# Tuning a nanobody against a Bacillota zinc ribbon protein

The target was a C4-type zinc ribbon domain-containing protein from Bacillota, possibly just one domain of it. All structures and binding effects here were computed rather than measured, so they are at best reasonable guesses.

Target: MYNISYRVRTGVRLCAFEEGNAVRKMEALWSYQEAEIAKSTVENEIRSTPARLQLAKLHKQLKSQQAVITKLSEEIESYEQQLVKLTDQVSKLEERLQMESSELVTIKQDDESTAEEMTELKGDIEKLNREVSQGVREAKALLGEIEKASEEYQTTARSASKAKKEYDALRVQCEEEKEARQPELDRHDQNLASLSKTVDPVLLERYNQVKQHHAVPIAKIVNSKCGGCNMSLPMVMLKKIATTDGIVECENCGRILYHTND

Starting nanobody: QVQLVESGGALVQPGGSLRLSCAASGFTVEFFIMRWYRQAPGKEREWVATIGPLLDETAYEDSVKGRFTISRDDARNTVYLQMNSLKPEDTAVYYCAKDNSGSIKVTKDLSWGQGTQVTVSS

Predicted starting complex, target first:
């Protein structure tokens, strides 16, 4: 019964310092990390359920369809405005053509008209007729663009409505699945809160600093290597771990090194 | 033909609540950016709230955040503005608008309703 190093109840754990205080501190920190990994595993399972993965896929699809619908609506409105302007232009050209055609009839009946006047008026009428024909072809092309864009709009809108209904149902399902796992997450949080009280605050602070760069901040030493980055540890560092009561960090990755006897 | 008909404006006491409706025809509200604006007497029309198409992305003017909620009923082709904790400075004619822009952050070609009067007075 070895109690001499413990018999003085001065509020200091002298036995723990003499026989393995550093080992007990690191064991507590390691247990804390194991509990964080256990919680993270549950969180990853929640984030990667089939419903969550499908929800993310549908979200991306709906964002894309949203952009297409908006672009098509803008295009259709622009083409419709162009068509109104073009139709007005063609109407005015048709009025000019009618006026000049009537003038030609009048000049043909005039005995004092010259061949040069007739040729010039006929040329003007031919030019107007070509301009009207060009305007009609352009109007038909615009109508074709409107029809094509409208068909794509309708196809996209039907697909988006179907996807939105599925998205909304999956969103509810994902929330229910997360809620069903919440008691498990709460147990992990309670366990972490309890374990954090057993960890030296200085060690925990350093752990949290290293965690900013590594999701698993503590690495076991395996075959004289850092268990995190798998780089060989210099003999000087292995001796330092064996003889030092403080934190020793991997010179390559910065993880906190932890040595166990099993 | 695009038409927007606002309704639900009334006289209410400070702290009261009111729900405005914007019934749309000639287009499907689910596929467009829809906005609420308001215009107090002698002031310029100011933006109040926006709801985006399909995914219901929303945005609010700072003075109405937490008090006003924009929503959409696709089955009725109607947009709503739920106004809670109303203040005298919320007194205005409220307008619904259809926006043809591709982003809720960009305003482009707005089609307007006729407006509905909201008066907050004791």
């Amino acid at each position: 019964m070895y109690n001499i190093s413990y018999r003085v109840r001065t509020g200091v754990r002298l036995c723990a310092f003499e026989e393995g205080n550093a080992v007990r501190k690191m064991e507590a920190l390691w247990s804390y990390q194991e509990a964080e990994i256990a919680k993270s595993t549950v969180e990853n399972e929640i984030r990667s359920t089939p419903a969550r993965l499908q929800l993310a896929k549908l979200h991306k699809q709906l964002k894309s369809q949203q952009a297409v619908i908006t672009k098509l609506s803008e295009e259709i409105e622009s083409y419709e405005q162009q068509l109104v302007k073009l139709t007005d232009q063609v109407s005015k050209l048709e009025e000019r053509l009618q006026m000049e055609s009537s003038e030609l009839v009048t000049i043909k009946q005039d005995d004092e008209s010259t061949a040069e006047e007739m040729t010039e008026l006929k040329g003007d009428i031919e030019k107007l007729n070509r301009e009207v024909s060009q305007g009609v072809r352009e109007a038909k092309a615009l109508l074709g663009e409107i029809e094509k864009a409208s068909e794509e709009y309708q196809t996209t809108a039907r697909s988006a409505s179907k996807a939105k209904k599925e998205y909304d149902a999956l969103r509810v399902q994902c929330e229910e699945e997360k809620e069903a796992r919440q008691p498990e997450l709460d147990r992990h949080d309670q366990n972490l809160a309890s374990l954090s009280k057993t960890v030296d605050p200085v060690l925990l602070e350093r752990y949290n600093q290293v965690k900013q760069h590594h999701a698993v901040p503590i690495a076991k030493i395996v075959n004289s290597k850092c268990g995190g980055c798998n780089m060989s540890l210099p003999m000087v560092m292995l001796k330092k771990i064996a003889t030092t009561d403080g934190i020793v960090e991997c010179e390559n990755c910065g993880r906190i090194l932890y040595h166990t006897n099993d | 033909q695009v038409q927007l008909v606002e309704s639900g404006g009334a006289l209410v006491q400070p702290g009261g609540s009111l729900r405005l409706s914007c019934a749309a025809s000639g287009f499907t509200v689910e596929f467009f950016i829809m906005r609420w604006y308001r215009q107090a007497p002698g002031k310029e029309r100011e933006w109040v709230a926006t709801i985006g198409p399909l995914l219901d992305e929303t945005a609010y003017e700072d003075s109405v955040k937490g008090r006003f909620t924009i929503s959409r009923d696709d089955a009725r082709n109607t947009v709503y503005l739920q106004m809670n904790s109303l203040k005298p400075e919320d007194t205005a004619v409220y307008y619904c608008a259809k926006d043809n822009s591709g982003s809720i952050k960009v305003t482009k070609d707005l089609s307007w309703g006729q407006g509905t009067q909201v008066t907050v007075s004791s």

Numbering runs sequentially along each chain, not by an antibody scheme.

The nanobody initially lay against a helical surface. In CDR1, F31 and F32 covered target I69, S73, Y153 and A157. In CDR2, P53, L54 and L55 rested around target L62 and Q66, while D56 paired with target K164. In CDR3, N100 and K108 met the target's acidic E77 and E74. Each variant was built on the best design so far, called the template.

## 1. T28F and D56G

Binder T28 had no steady target contact, while D56 formed a salt bridge with target K164. The variant ranked lower than the template and could not be placed confidently. Glycine removed a complementary charge and may have loosened CDR2, although the bulky phenylalanine could also have contributed.

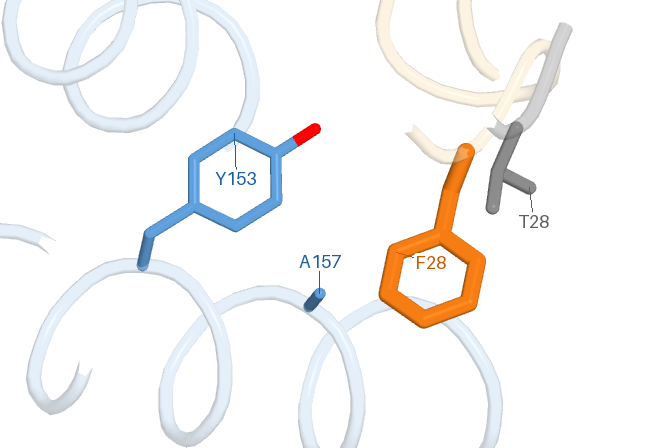
T28F near target Y153 and A157, with the old side chain gray, the new one orange and target residues blue. In every panel, a dashed line is a polar contact in that particular model; the discussion ignores those that don't recur across predictions.

## 2. F31V and F32M

Binder F31 lay against target I69 and A157, and F32 against target S73 and Y153. The predicted effect was negative, and no reliable pose emerged. Valine and methionine remain hydrophobic, so the broad shape of one or both rings probably mattered.

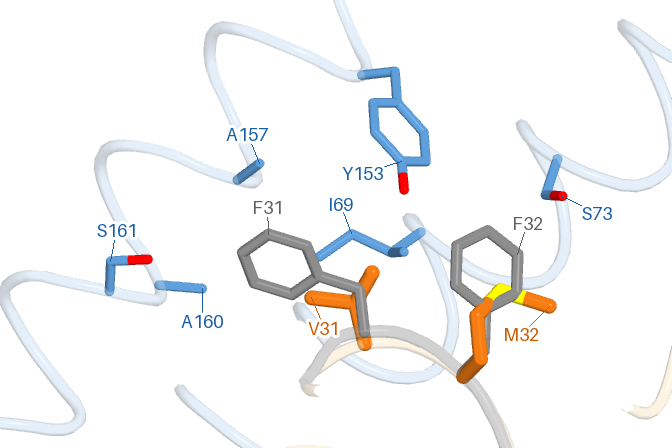
F31V and F32M, overlaid on the template's pose, near target I69, S73, Y153 and A157.

## 3. E30H and S101K

Binder E30 only grazed target S161 and K164, as S101 did target T70 and E74. The calculation disfavored the pair and left its placement uncertain. Such faint contacts explain little, though losing an acid near target K164 may have hurt.

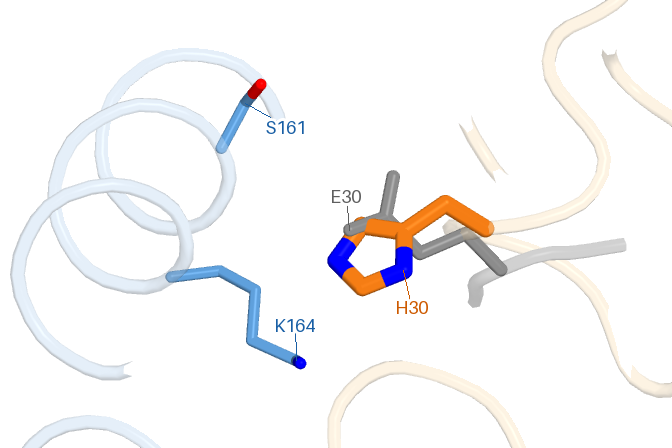
E30H beside target S161 and K164.

## 4. L54E and L55V

Binder L54 touched target Q66 and A160 and had a backbone hydrogen bond with K164. Its neighbor L55 nestled among target H59, L62, K63 and Y167. This variant ranked far lower, without a dependable pose. Charging one leucine position and shortening the other plausibly spoiled their nonpolar packing.

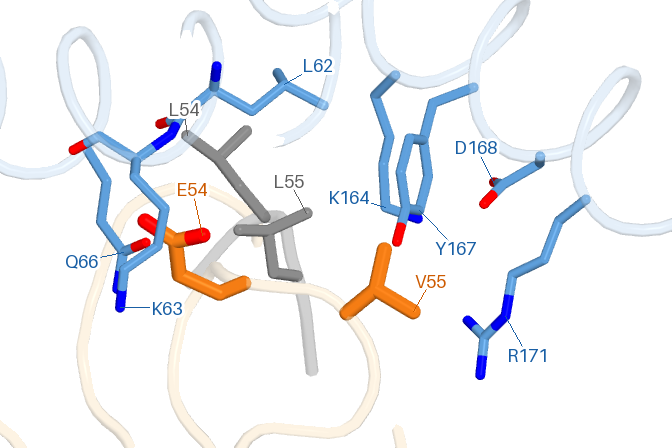
L54E and L55V, overlaid on the template's pose, near target L62, K63, Q66 and Y167.

## 5. L54V, D56K and G102N

Binder L54 rested on target Q66 and A160, D56 paired with target K164, and G102 skimmed target T70 and E74. The predicted effect was strongly negative, with no convincing placement. A lysine facing target K164 would be expected to repel it, but the other substitutions may share the blame.

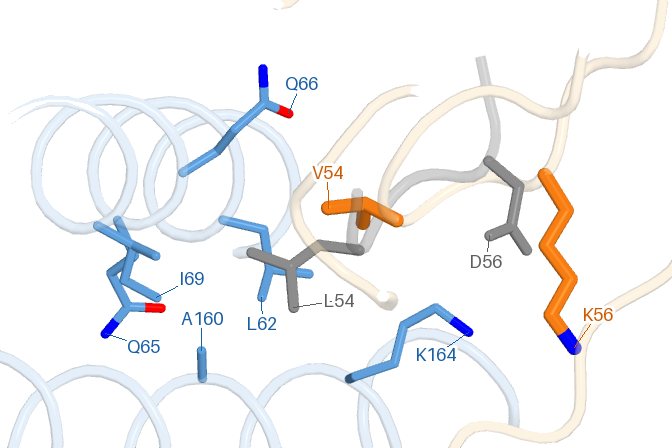
L54V and D56K near target Q66, A160 and K164.

## 6. L55E and D109N

Binder L55 contacted target H59, L62, K63 and Y167, while D109 sat near the like-charged target E77. The calculation favored this variant, which became the template.

E55 hydrogen-bonded to target H59, N109 brushed target E74, and the nanobody shifted. Binder T28 gained hydrogen bonds with target Y153, and binder V2 reached target E77. Meanwhile, L54 left target Q66 and A160, and D56 lost its salt bridge. Relief of repulsion, the new polar contact or the repositioning could each have helped.

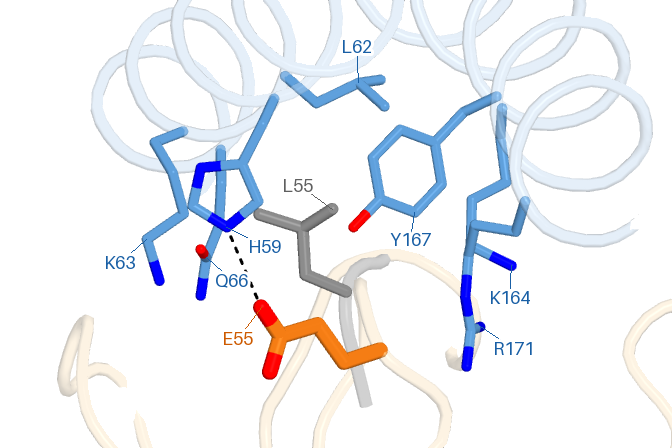
L55E among target H59, L62, K63 and Y167.

## 7. V29F, G102T and N109S

Binder V29 had no steady partner, G102 lightly touched target K63, and N109 just reached target E74. The variant ranked higher, and all three substitutions entered the template.

T102 settled against target A67, and S109 hydrogen-bonded to target E74, while F29 still lacked a steady contact. Binder T28 gained packing on target A157, E30 a hydrogen bond with target S161, and L54 a backbone hydrogen bond with target R171. Binder V2 lost its contact. The small hydroxyl side chains probably fitted the helix better, though an indirect contribution from F29 remains possible.

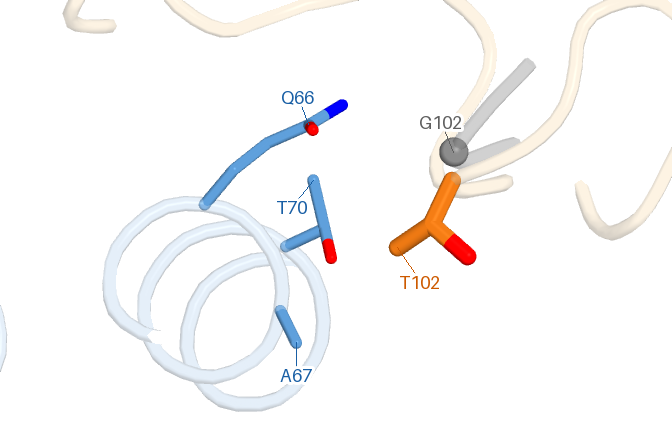
G102T beside target Q66, A67 and T70.

## 8. L54Q and E55T

Besides its backbone bond with target R171, binder L54 now lay against target L62, K63 and K164. E55 hydrogen-bonded to target H59 and Y167. The pair was strongly disfavored by the calculation, and its pose was unresolved. Leucine likely suited target L62 and the nonpolar stems of the lysines better than glutamine, while threonine may have been too short for glutamate's partners.

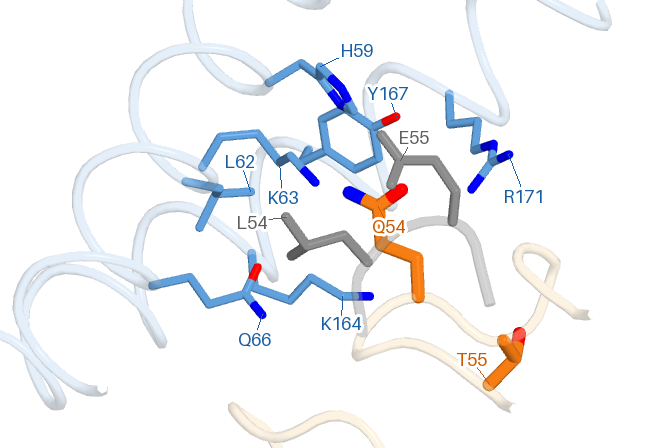
L54Q and E55T near target H59, L62, K63, K164 and Y167.

## 9. E55L and V106T

Binder E55 leaned on target H59 and bonded to it and Y167, whereas V106 had no steady contact. The ranking was essentially unchanged, so the template stayed. L55 still packed against target H59, and binder T102 gained a backbone hydrogen bond with target K63. Glutamate's hydrogen bonds therefore seemed dispensable in this setting.

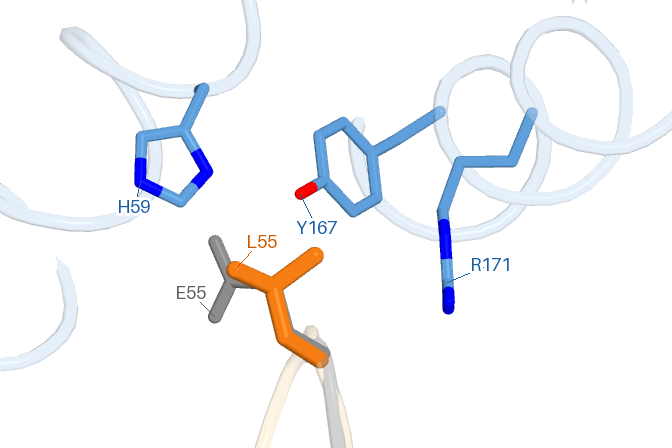
E55L near target H59, Y167 and R171.

## 10. N100L and S101Y

Binder N100 rested on target E74 and hydrogen-bonded to E77, while S101 grazed target Q66 and T70. The predicted effect was large and negative, leaving no trustworthy pose. Leucine's side chain cannot donate a hydrogen bond to glutamate, and tyrosine may have crowded the helix.

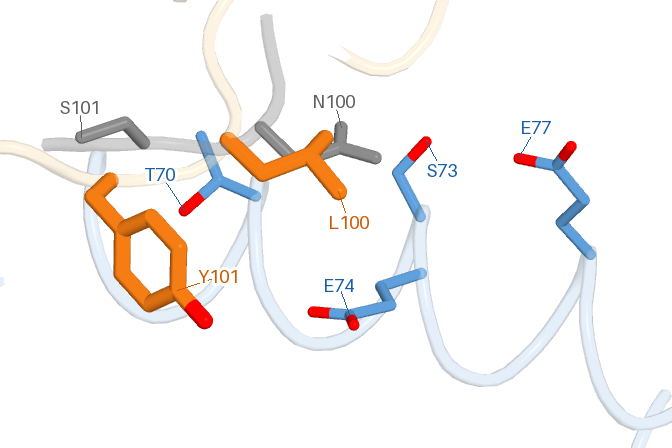
N100L and S101Y near target T70, S73, E74 and E77.

## 11. F31L, F32L and T102H

Binder F31 sat among target I69, A160, S161 and K164, with a backbone hydrogen bond to Q66. F32 covered target I69, T70 and S73, and T102 touched target A67. The variant ranked lower.

L31 kept the backbone bond and met target A157 and A160, H102 lay on target Q66, and L32 had no steady partner. Contacts also moved around binder T28 and L54, and E55 found a salt bridge with target R52. The leucines probably filled the surface less completely than the rings, although histidine's role was not isolated.

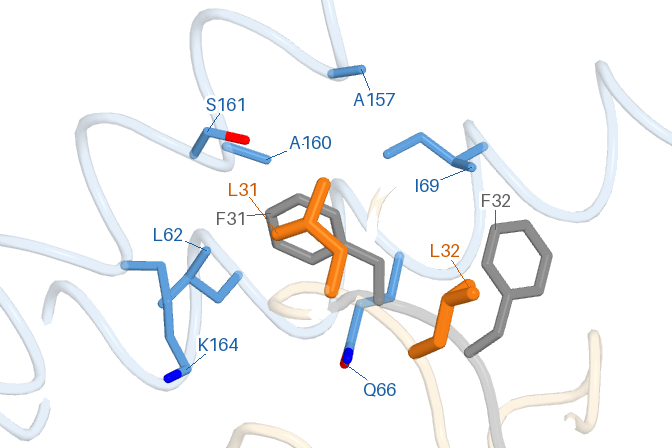
F31L and F32L near target Q66, I69, A157 and A160.

## 12. F31A and F32V

The template's rings shared target I69, with F31 also reaching target A160 and F32 target S73. The calculation strongly disfavored these substitutions and gave no confident placement. Much smaller side chains presumably left gaps, consistent with the earlier replacements of this aromatic pair.

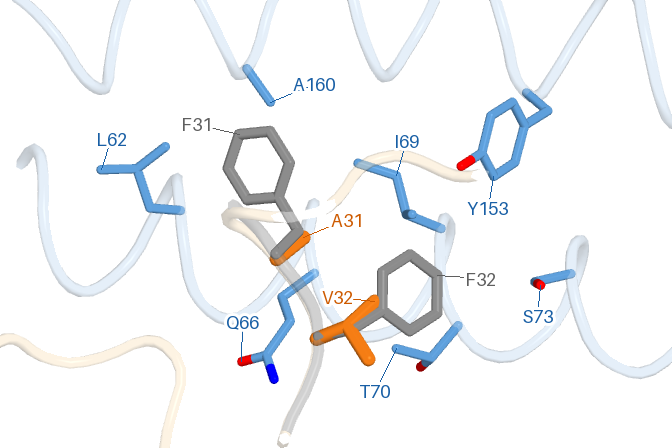
F31A and F32V, overlaid on the template's pose, near target I69, T70, S73 and A160.

## 13. T28Y, F31L and L54D

Binder T28 bonded to target Y153 and touched A157. F31 occupied the patch around target I69 and A160, and L54 the one around target L62. This combination ranked far lower.

Y28 lay on target A157 and S161 without the Y153 bonds, and L31 retained only target A160. D54 hydrogen-bonded to target Y167 and, like binder D56, formed a salt bridge with target R171. Binder F32 lost target T70 and S73, and binder K98 lost its bond to S73. The new charge pairs apparently could not offset the lost packing and hydrogen bonds.

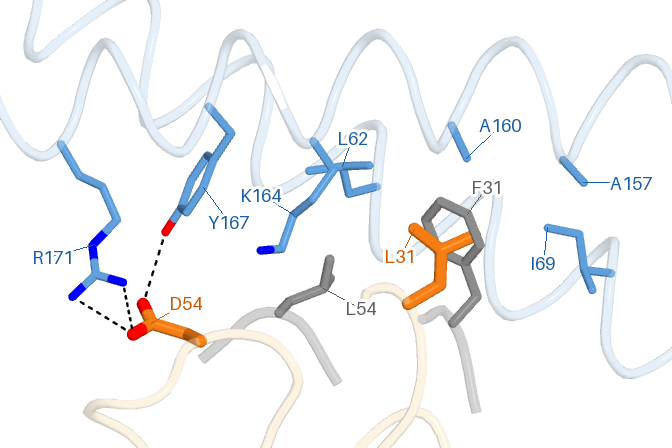
F31L and L54D near target I69, A160, Y167 and R171.

## 14. T28W and N100H

Binder T28 engaged target Y153 and A157, while N100 engaged target E74 and E77. The predicted effect was roughly neutral, and the template was retained.

W28 kept the backbone bond with target Y153, spread over Y153, A157, R158 and S161, and hydrogen-bonded to Q154. H100 preserved the bond to target E77, but binder E30 lost its bond to target S161. Both replacements seemed to fill the old roles, with the extra contacts bringing no clear benefit.

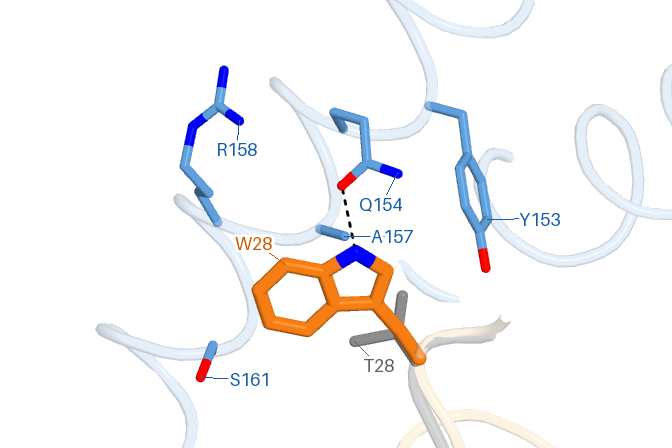
T28W against target Y153, Q154, A157, R158 and S161.

## The best design and what the target wants

Variant 7 was best overall, carrying V29F, L55E, G102T and D109S relative to the start. It ranked far higher than the starting nanobody, with a moderately confident predicted interface.

Final nanobody: QVQLVESGGALVQPGGSLRLSCAASGFTFEFFIMRWYRQAPGKEREWVATIGPLEDETAYEDSVKGRFTISRDDARNTVYLQMNSLKPEDTAVYYCAKDNSTSIKVTKSLSWGQGTQVTVSS

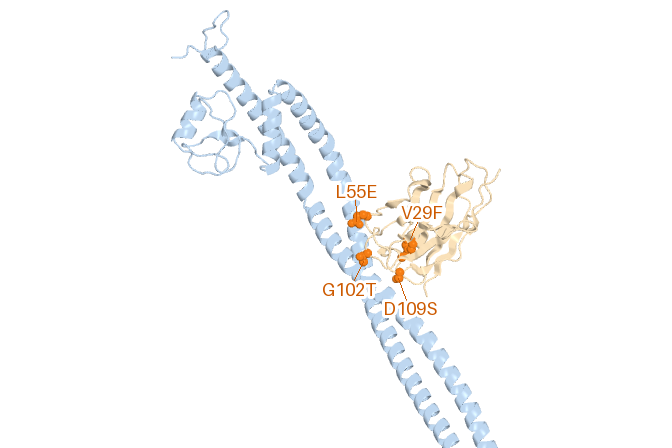
The final complex, with the target pale blue, the binder pale orange and side chains changed from the start as orange spheres.

Because substitutions always came in groups, preferences at single positions are inferences. The predictions favor a hydrophobic center: phenylalanines at binder positions 31 and 32 around target I69, and leucine at 54 against target L62, K63 and K164. Facing target E74 and E77, they favor hydrogen-bond donors and positive charges, supplied by binder K98, N100, K108 and S109, with a compact T102 nearby on target A67.

The edges appear more tolerant, accepting threonine or tryptophan at binder position 28 and glutamate or leucine at 55. The predictions argue against shrinking the aromatic pair, making position 54 shorter or polar, or placing large hydrophobic groups at 100 and 101 together. They also favor keeping binder E30 and D56, while avoiding an acid at 109 beside the target's glutamates.